Q: The target is a nuclease A inhibitor family protein from Gemmatimonadota, and the binder is a nanobody.

Target sequence: MPQSSSSSPDPALRERLERAAEGLTYTSESDRPFEFFFLPGAGDAPPGAQAFGTLIGAEGAVEERDLDDFFMRHVETVDPYDAQAQRIRPRYEALRETLRTALRGTTVYRTGRIQVQCYVVGGDGRGNLAGVRTVAVET

Starting nanobody: EVQLVESGGGLVQPGRSLTLSCAASGSIPGKYLEGWYRQAPGKQRELVAAIANGRTFYADSVKGRFTISRDNAKNSIYLQMNSLRPEDTALYYCARIVLANGELTYWGQGTQVTVSS

Folding the sequences together gives this model.
Amino acid sequence: MPQSSSSSPDPALRERLERAAEGLTYTSESDRPFEFFFLPGAGDAPPGAQAFGTLIGAEGAVEERDLDDFFMRHVETVDPYDAQAQRIRPRYEALRETLRTALRGTTVYRTGRIQVQCYVVGGDGRGNLAGVRTVAVET
Amino acid sequence: EVQLVESGGGLVQPGRSLTLSCAASGSIPGKYLEGWYRQAPGKQRELVAAIANGRTFYADSVKGRFTISRDNAKNSIYLQMNSLRPEDTALYYCARIVLANGELTYWGQGTQVTVSS
């Protein structure tokens, strides 16, 4: 058998993350969806910003952010008078909690200028990194 | 489509060296990570070394002993393995990982490295 289950995403994990993120966007100067992210064999925990940058071929510096800081704009600091944002807020809370509990050591890596690539990643318990990615537009 | 073919594995004594080669045919559009993985019996497959955009990554267990390199003209990557230890015994695979989402990984067939006295 040429394939190994440890070298491909756990289908249950992928489905869980995709369902939690379905229909949600990361709001910046754009609204970009979250997409599933997987990097086989990279270890049981995020490796730090410099190492992660190498593994994804980043051309510039990679910044690390806390999971809670990344989602704060969609949860804790949502305008109380924005009825639409308040209605969707529980979905973002659920996504954040899903990322925290389904993955090990979940953190956020950001890289790039203007179109900032954002990776919310943690260990998948099988020696791989998994999570979601999106783009923040920042001018 | 890409096909990856490893070579260079074998049986060696501890402390000796081997060079693994991985030749690729075909092409992949877009960005990809190239790497060497290994899997020992009963263990998970682990990333040993990787190269992307001219930068390299090494697992802690091999840092200082193994070196990954790329030859663009031959569309090949290599793993120079020095100071081999019994715990390096494994089936070694080369891989290309599409970086957009990590969902698509092309694997070689593997080449066995056995380090035994």
């Amino acid at each position: 058998m040429p394939q190994s289950s440890s070298s491909s995403p756990d289908p249950a994990l992928r489905e869980r993350l995709e369902r939690a993120a379905e229909g949600l966007t990361y709001t910046s100067e754009s609204d970009r969806p979250f997409e599933f992210f997987f990097l086989p064999g990279a270890g049981d925990a995020p490796p730090g910003a410099q190492a992660f940058g190498t593994l994804i071929g980043a051309e510039g510096a990679v910044e690390e952010r806390d999971l809670d800081d990344f989602f704060m704009r969609h949860v804790e600091t949502v305008d109380p008078y924005d009825a639409q944002a308040q209605r969707i807020r529980p979905r973002y809370e659920a996504l954040r909690e899903t990322l925290r509990t389904a993955l090990r050591g979940t953190t956020v890596y950001r890289t790039g200028r203007i179109q900032v690539q954002c990776y919310v990643v943690g260990g998948d318990g099988r020696g791989n990194l998994a999570g979601v990615r999106t783009v923040a537009v920042e001018t | 489509e890409v096909q990856l073919v490893e070579s260079g594995g074998g049986l060696v004594q501890p402390g000796r060296s081997l060079t693994l080669s991985c030749a690729a045919s075909g092409s992949i559009p877009g960005k990809y990570l190239e790497g060497w993985y290994r899997q020992a019996p009963g263990k998970q497959r682990e990333l040993v070394a990787a190269i992307a955009n001219g930068r390299t990554f090494y697992a802690d267990s091999v840092k200082g002993r193994f070196t990954i390199s790329r030859d663009n003209a031959k569309n090949s990557i290599y793993l120079q393995m020095n100071s081999l230890r019994p715990e390096d015994t494994a089936l070694y695979y080369c891989a290309r990982i599409v970086l957009a989402n990590g969902e698509l990984t092309y694997w070689g067939q593997g080449t066995q490295v056995t380090v035994s006295s």

How does this design sit on the target?

A: Every structure and binding effect described here is computed, not measured. Numbering is sequential along each chain, with no antibody scheme.

The binder's Leu33, Phe57 and Leu99 cover a target helix bearing Ala51, Thr54, Leu55 and Ile56. Its Tyr37, Leu47 and Ile97 meet the target loop from Leu39 to Gly41. In the binder's CDR3, the Ala100 backbone hydrogen-bonds to target Arg133, and Glu103 forms a salt bridge with target Arg14. This design is the baseline until a swap improves on it.

Q: What does F57Y do in the first round?

A: Binder Phe57, in CDR2, rests against target Ala51, Thr54 and Leu55. The swap is predicted to boost binding and joins the baseline. Tyrosine keeps the contacts with Ala51 and Leu55, though not Thr54. Its hydroxyl may suit a partly exposed site, but no new contact explains the gain.

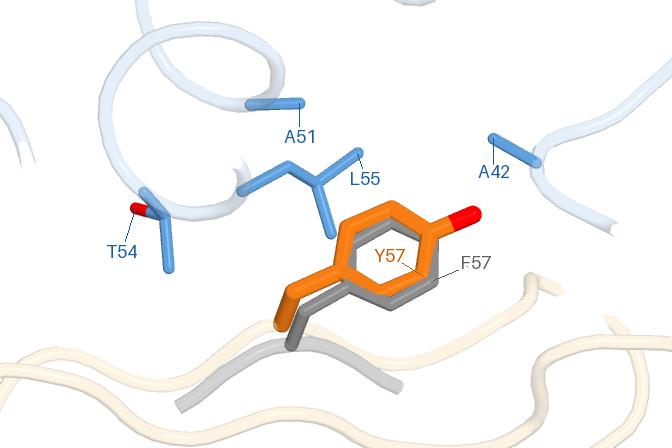
F57Y, with the old side chain gray, the new one orange, and target Ala42, Ala51, Thr54 and Leu55 blue. In every panel, a dashed line is a polar contact in that particular model; only those that persist from model to model count as bonds in the text.

Q: What about A52R, in the same loop?

A: Binder Ala52 only grazes target Thr54 and Gly57. Computed binding goes down, so alanine stays. Arginine merely brushes Gly57, which suggests that its long, charged side chain finds no partner here.

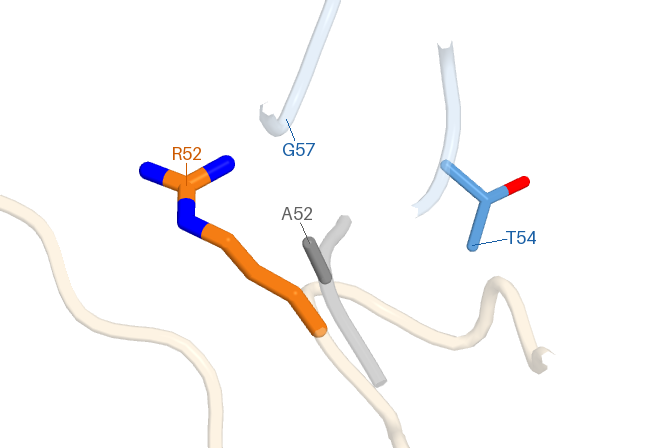
A52R beside target Thr54 and Gly57.

Q: And I28V, in CDR1?

A: Binder Ile28 has no consistent contact with the target. The swap is predicted to be neutral and is not kept. Valine makes no lasting contact either, so the missing methyl group probably matters little.

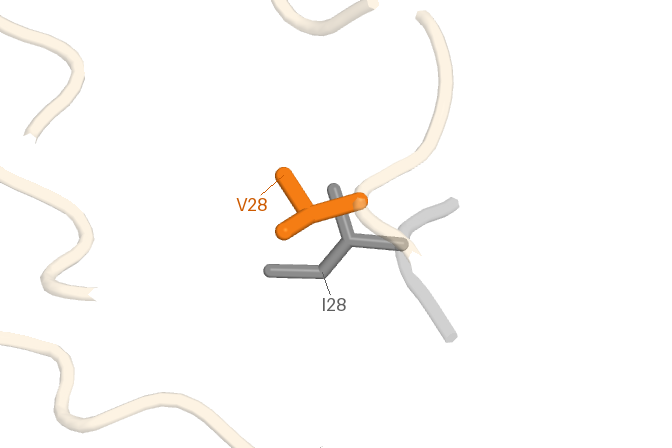
I28V, with no target residue close enough to draw.

Q: How does R55F fare?

A: Binder Arg55, in CDR2, lies against target Thr54 and hydrogen-bonds to both that residue and the Ala58 backbone. The swap is expected to hurt, and arginine remains. Phenylalanine still leans on Thr54, and binder Glu103 gains contact with target Phe37. The ring cannot replace arginine's hydrogen bonds, however, which is the likely cost.

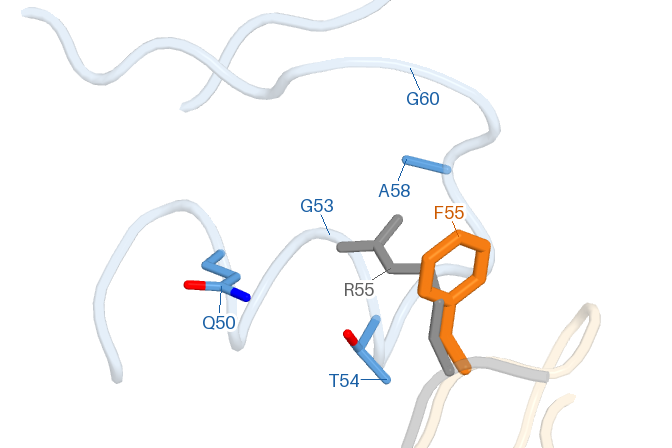
R55F among target Gly53, Thr54 and Ala58.

Q: What happens with N53S?

A: In the current baseline, binder Asn53 of CDR2 only skims target Gly57 and Glu59. The swap is predicted to diminish binding and is dropped. Serine has no persistent contact. It may be too short to reach that loop, although such faint contacts are thin evidence.

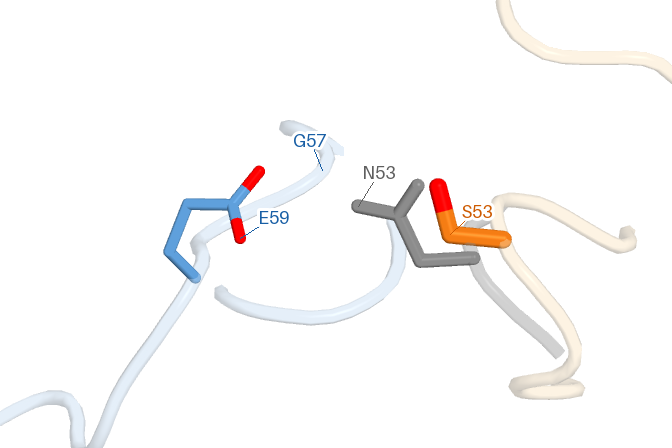
N53S near target Gly57 and Glu59.

Q: What does the round with L33F show?

A: Binder Leu33, in CDR1, sits against target Leu55. Computed binding goes down sharply, so leucine stays. Phenylalanine touches target Leu39 as well as Leu55, but binder Arg55 loses its hydrogen bond to the target's Ala58 backbone. The bulkier ring plausibly nudges the neighboring interface out of position.

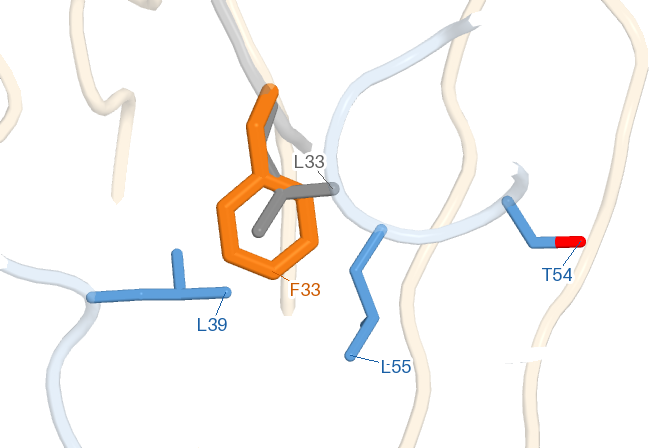
L33F with target Leu39, Thr54 and Leu55.

Q: How about N101E, in CDR3?

A: Binder Asn101 makes glancing contact with target Arg133. Computed binding is essentially unchanged, and the baseline stands. Glutamate could in principle pair with that arginine, but it too only grazes it, forming no salt bridge.

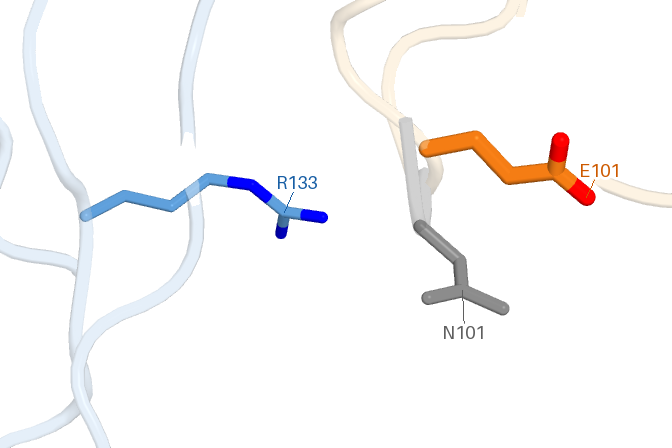
N101E near target Arg133.

Q: And L99T?

A: Binder Leu99, in CDR3, presses against target Ile56, while its backbone hydrogen-bonds to target Arg133. The swap is predicted to be deleterious and is set aside. Threonine loses that bond and only brushes target Phe37, Leu55 and Ile56. It is probably too short and polar to cover this hydrophobic patch.

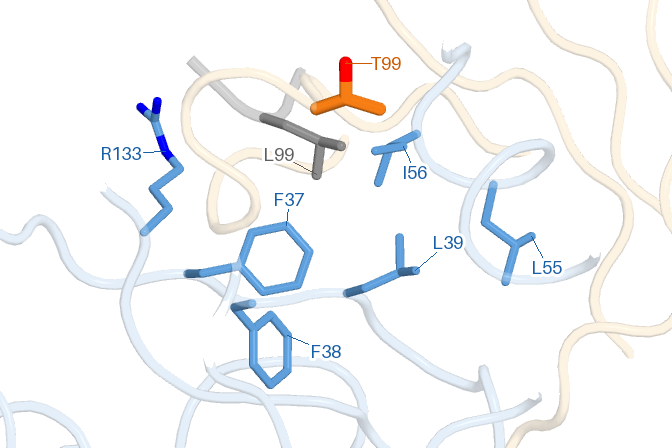
L99T with target Phe37, Leu55, Ile56 and Arg133.

Q: What comes of G102T?

A: Binder Gly102, also in CDR3, has no stable contact with the target. The swap is predicted to boost binding greatly and enters the baseline alongside F57Y. Threonine hydrogen-bonds to the backbone of target Phe38 and nestles against Leu39. Elsewhere, binder Lys31 gains a salt bridge with target Glu59, while binder Ile97 loses contact with target Pro40. Threonine likely fits because it offers a hydroxyl to the backbone and a methyl to the leucine. It may also stiffen CDR3.

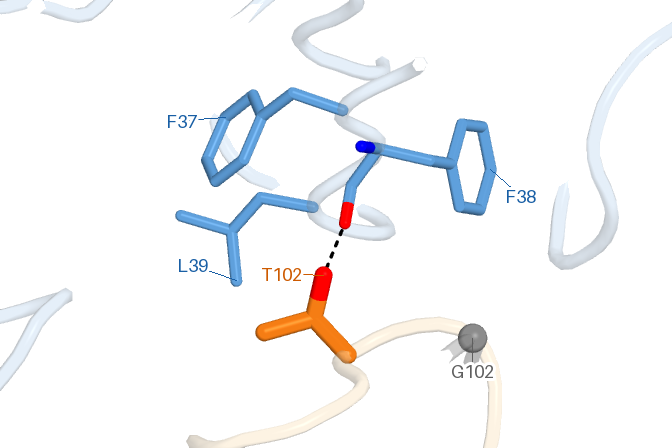
G102T by target Phe37, Phe38 and Leu39, with the old binder laid onto the new pose.

Q: What about E103F, next door?

A: Binder Glu103 now lies against target Pro9, Phe36 and Phe38 and forms its salt bridge with Arg14. The variant is inferior by the score, so glutamate stays. Phenylalanine touches the same residues but cannot form the bridge. Binder Thr102 also slips off target Leu39, though binder Gln44 gains a hydrogen bond to the target's Arg126 backbone. Nonpolar contact apparently does not make up for the lost charge pair.

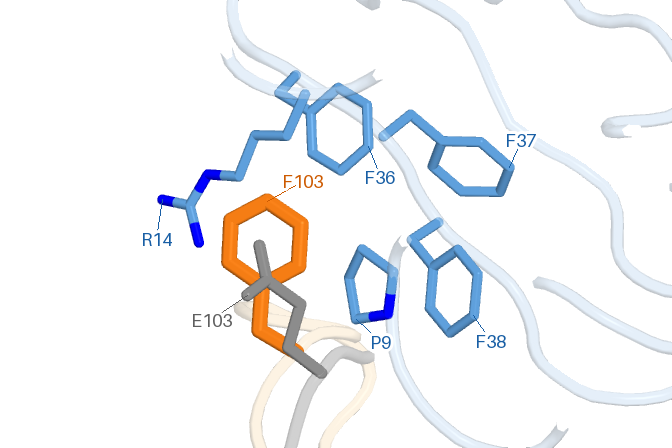
E103F among target Pro9, Arg14, Phe36 and Phe38.

Q: How does L99G turn out?

A: In this baseline, binder Leu99 contacts target Ile56 and Gly57. The swap is expected to hurt badly and is discarded. Glycine holds no contact, and the interface shifts. Among other changes, binder Arg55 trades its hydrogen bond with target Thr54 for one with the Gly53 backbone, and binder Glu103 leaves target Phe38. Together with L99T, this suggests that the position needs a sizable hydrophobic side chain.

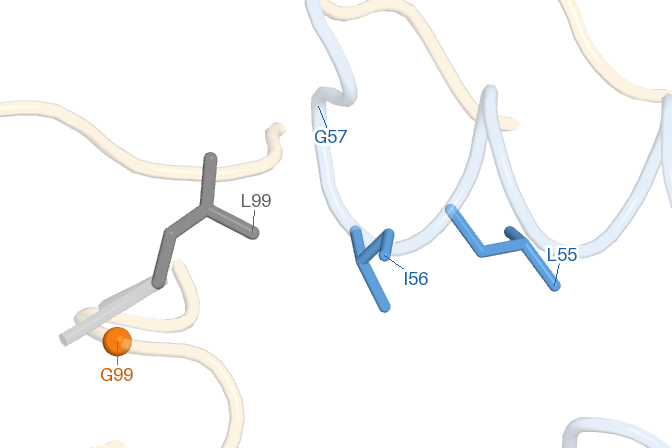
L99G beside target Leu55, Ile56 and Gly57.

Q: And the round with E103R?

A: Binder Glu103 pairs with target Arg14 and touches Pro9, Phe36 and Phe38. The swap is predicted to be strongly deleterious, leaving the baseline as it is. Arginine gives up those contacts for a salt bridge with target Glu18. Some contacts appear elsewhere, but binder Tyr57 loses target Ala51, and binder Thr102 loses target Leu39. Repulsion from Arg14 probably drives the side chain out of its site.

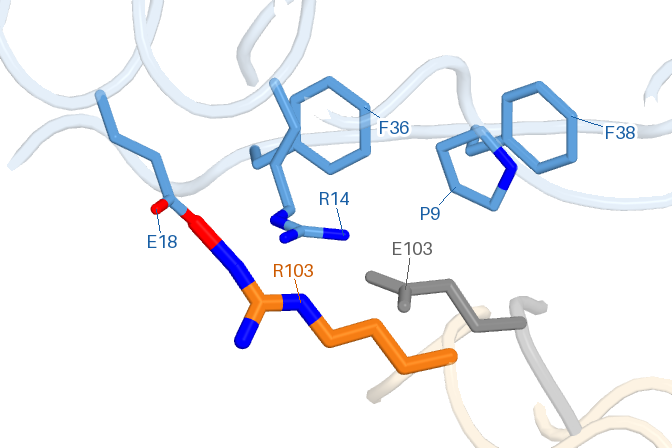
E103R with target Pro9, Arg14, Glu18, Phe36 and Phe38.

Q: What does K31R do?

A: Binder Lys31, in CDR1, forms a salt bridge with target Glu59. The swap is predicted to be neutral, and lysine is retained. Arginine instead hydrogen-bonds to the target's Gly57 backbone, perhaps exchanging one polar contact for another of similar worth.

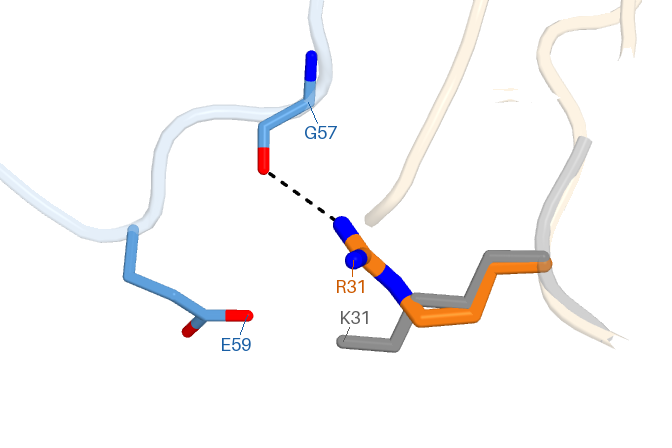
K31R near target Gly57 and Glu59.

Q: What about A52V?

A: Binder Ala52 has no regular target contact in this baseline. The swap is predicted to be beneficial and is carried forward. Valine lightly touches target Thr54, Leu55 and Gly57. Binder Ile97 regains target Pro40, while binder Arg45 loses a backbone hydrogen bond to target Ser6. A compact nonpolar group may fill a small gap that arginine suits poorly, though the new contacts are faint.

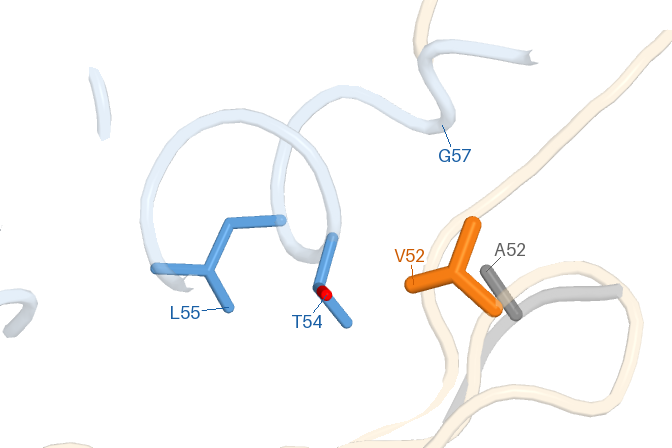
A52V beside target Thr54, Leu55 and Gly57.

Q: How does A100I compare?

A: Binder Ala100 hydrogen-bonds to target Arg133 through its backbone. The variant is level with the baseline by the score and is not adopted. Isoleucine keeps that bond, probably because it requires no particular side chain. Binder Arg45 and Trp107 gain contact with target Pro2, to no evident effect.

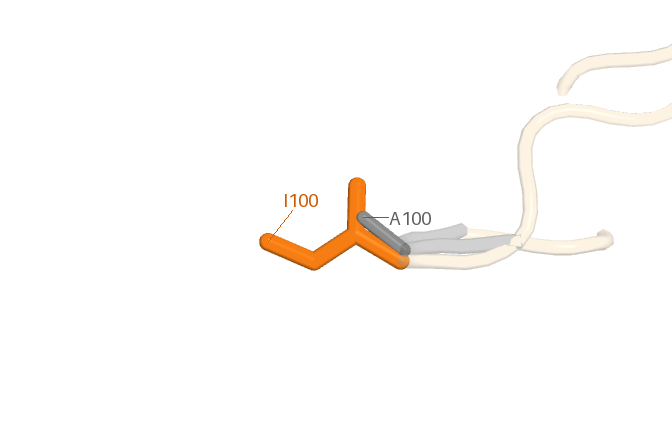
A100I, with no target residue near enough to show.

Q: And A100E?

A: Binder Ala100 again offers just its backbone bond to target Arg133. Computed binding holds about steady, so alanine stays. Glutamate preserves the bond without adding a salt bridge, which suggests that this side chain points away from the target.

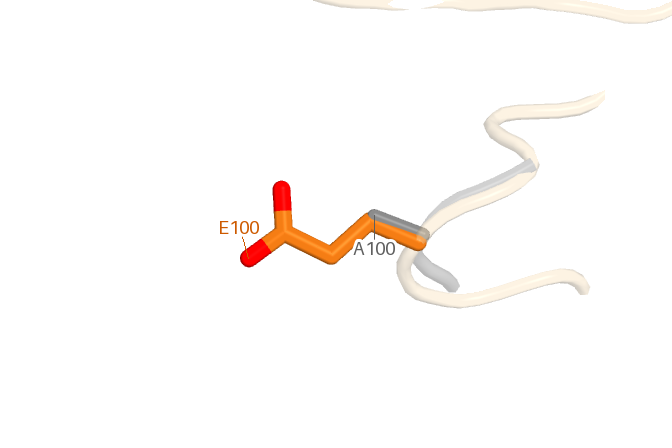
A100E, with no target residue within drawing range.

Q: Which design comes out best overall?

A: The one carrying A52V+F57Y+G102T. It is far superior to the start by the score, and its interface is predicted with confidence.

Final nanobody: EVQLVESGGGLVQPGRSLTLSCAASGSIPGKYLEGWYRQAPGKQRELVAAIVNGRTYYADSVKGRFTISRDNAKNSIYLQMNSLRPEDTALYYCARIVLANTELTYWGQGTQVTVSS

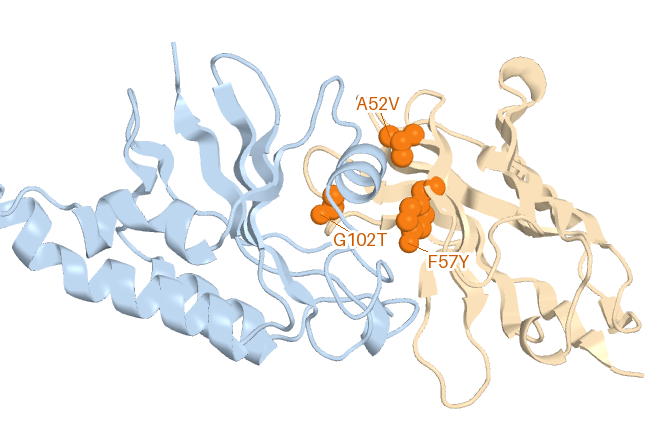
The whole final complex, with the target pale blue, the binder pale orange, and side chains that differ from the start as orange spheres.

Q: So what does this target want from a binder?

A: The predictions favor well-fitted hydrophobic cover for the target helix around Leu55 and Ile56, supplied by binder Leu33, Tyr57 and Leu99, with a compact Val52 at the edge. They also favor binder Thr102, which gives the target's Phe38 and Leu39 a hydrogen bond and a nonpolar contact.

Among polar residues, they prefer an acidic binder Glu103 facing target Arg14, a hydrogen-bonding binder Arg55 reaching the target's Ala58 backbone, and asparagine over serine at binder position 53. Binder framework residues Tyr37, Gln44, Leu47 and Trp107 also line the modelled interface, but no swap tests them. Binder positions 28, 31, 100 and 101 tolerate the swaps tried, with no predicted gain.

The binder changes that the predictions argue against are phenylalanine at 33 or 55, arginine at 52, a small side chain at 99, and removing or, worse, reversing the negative charge at 103.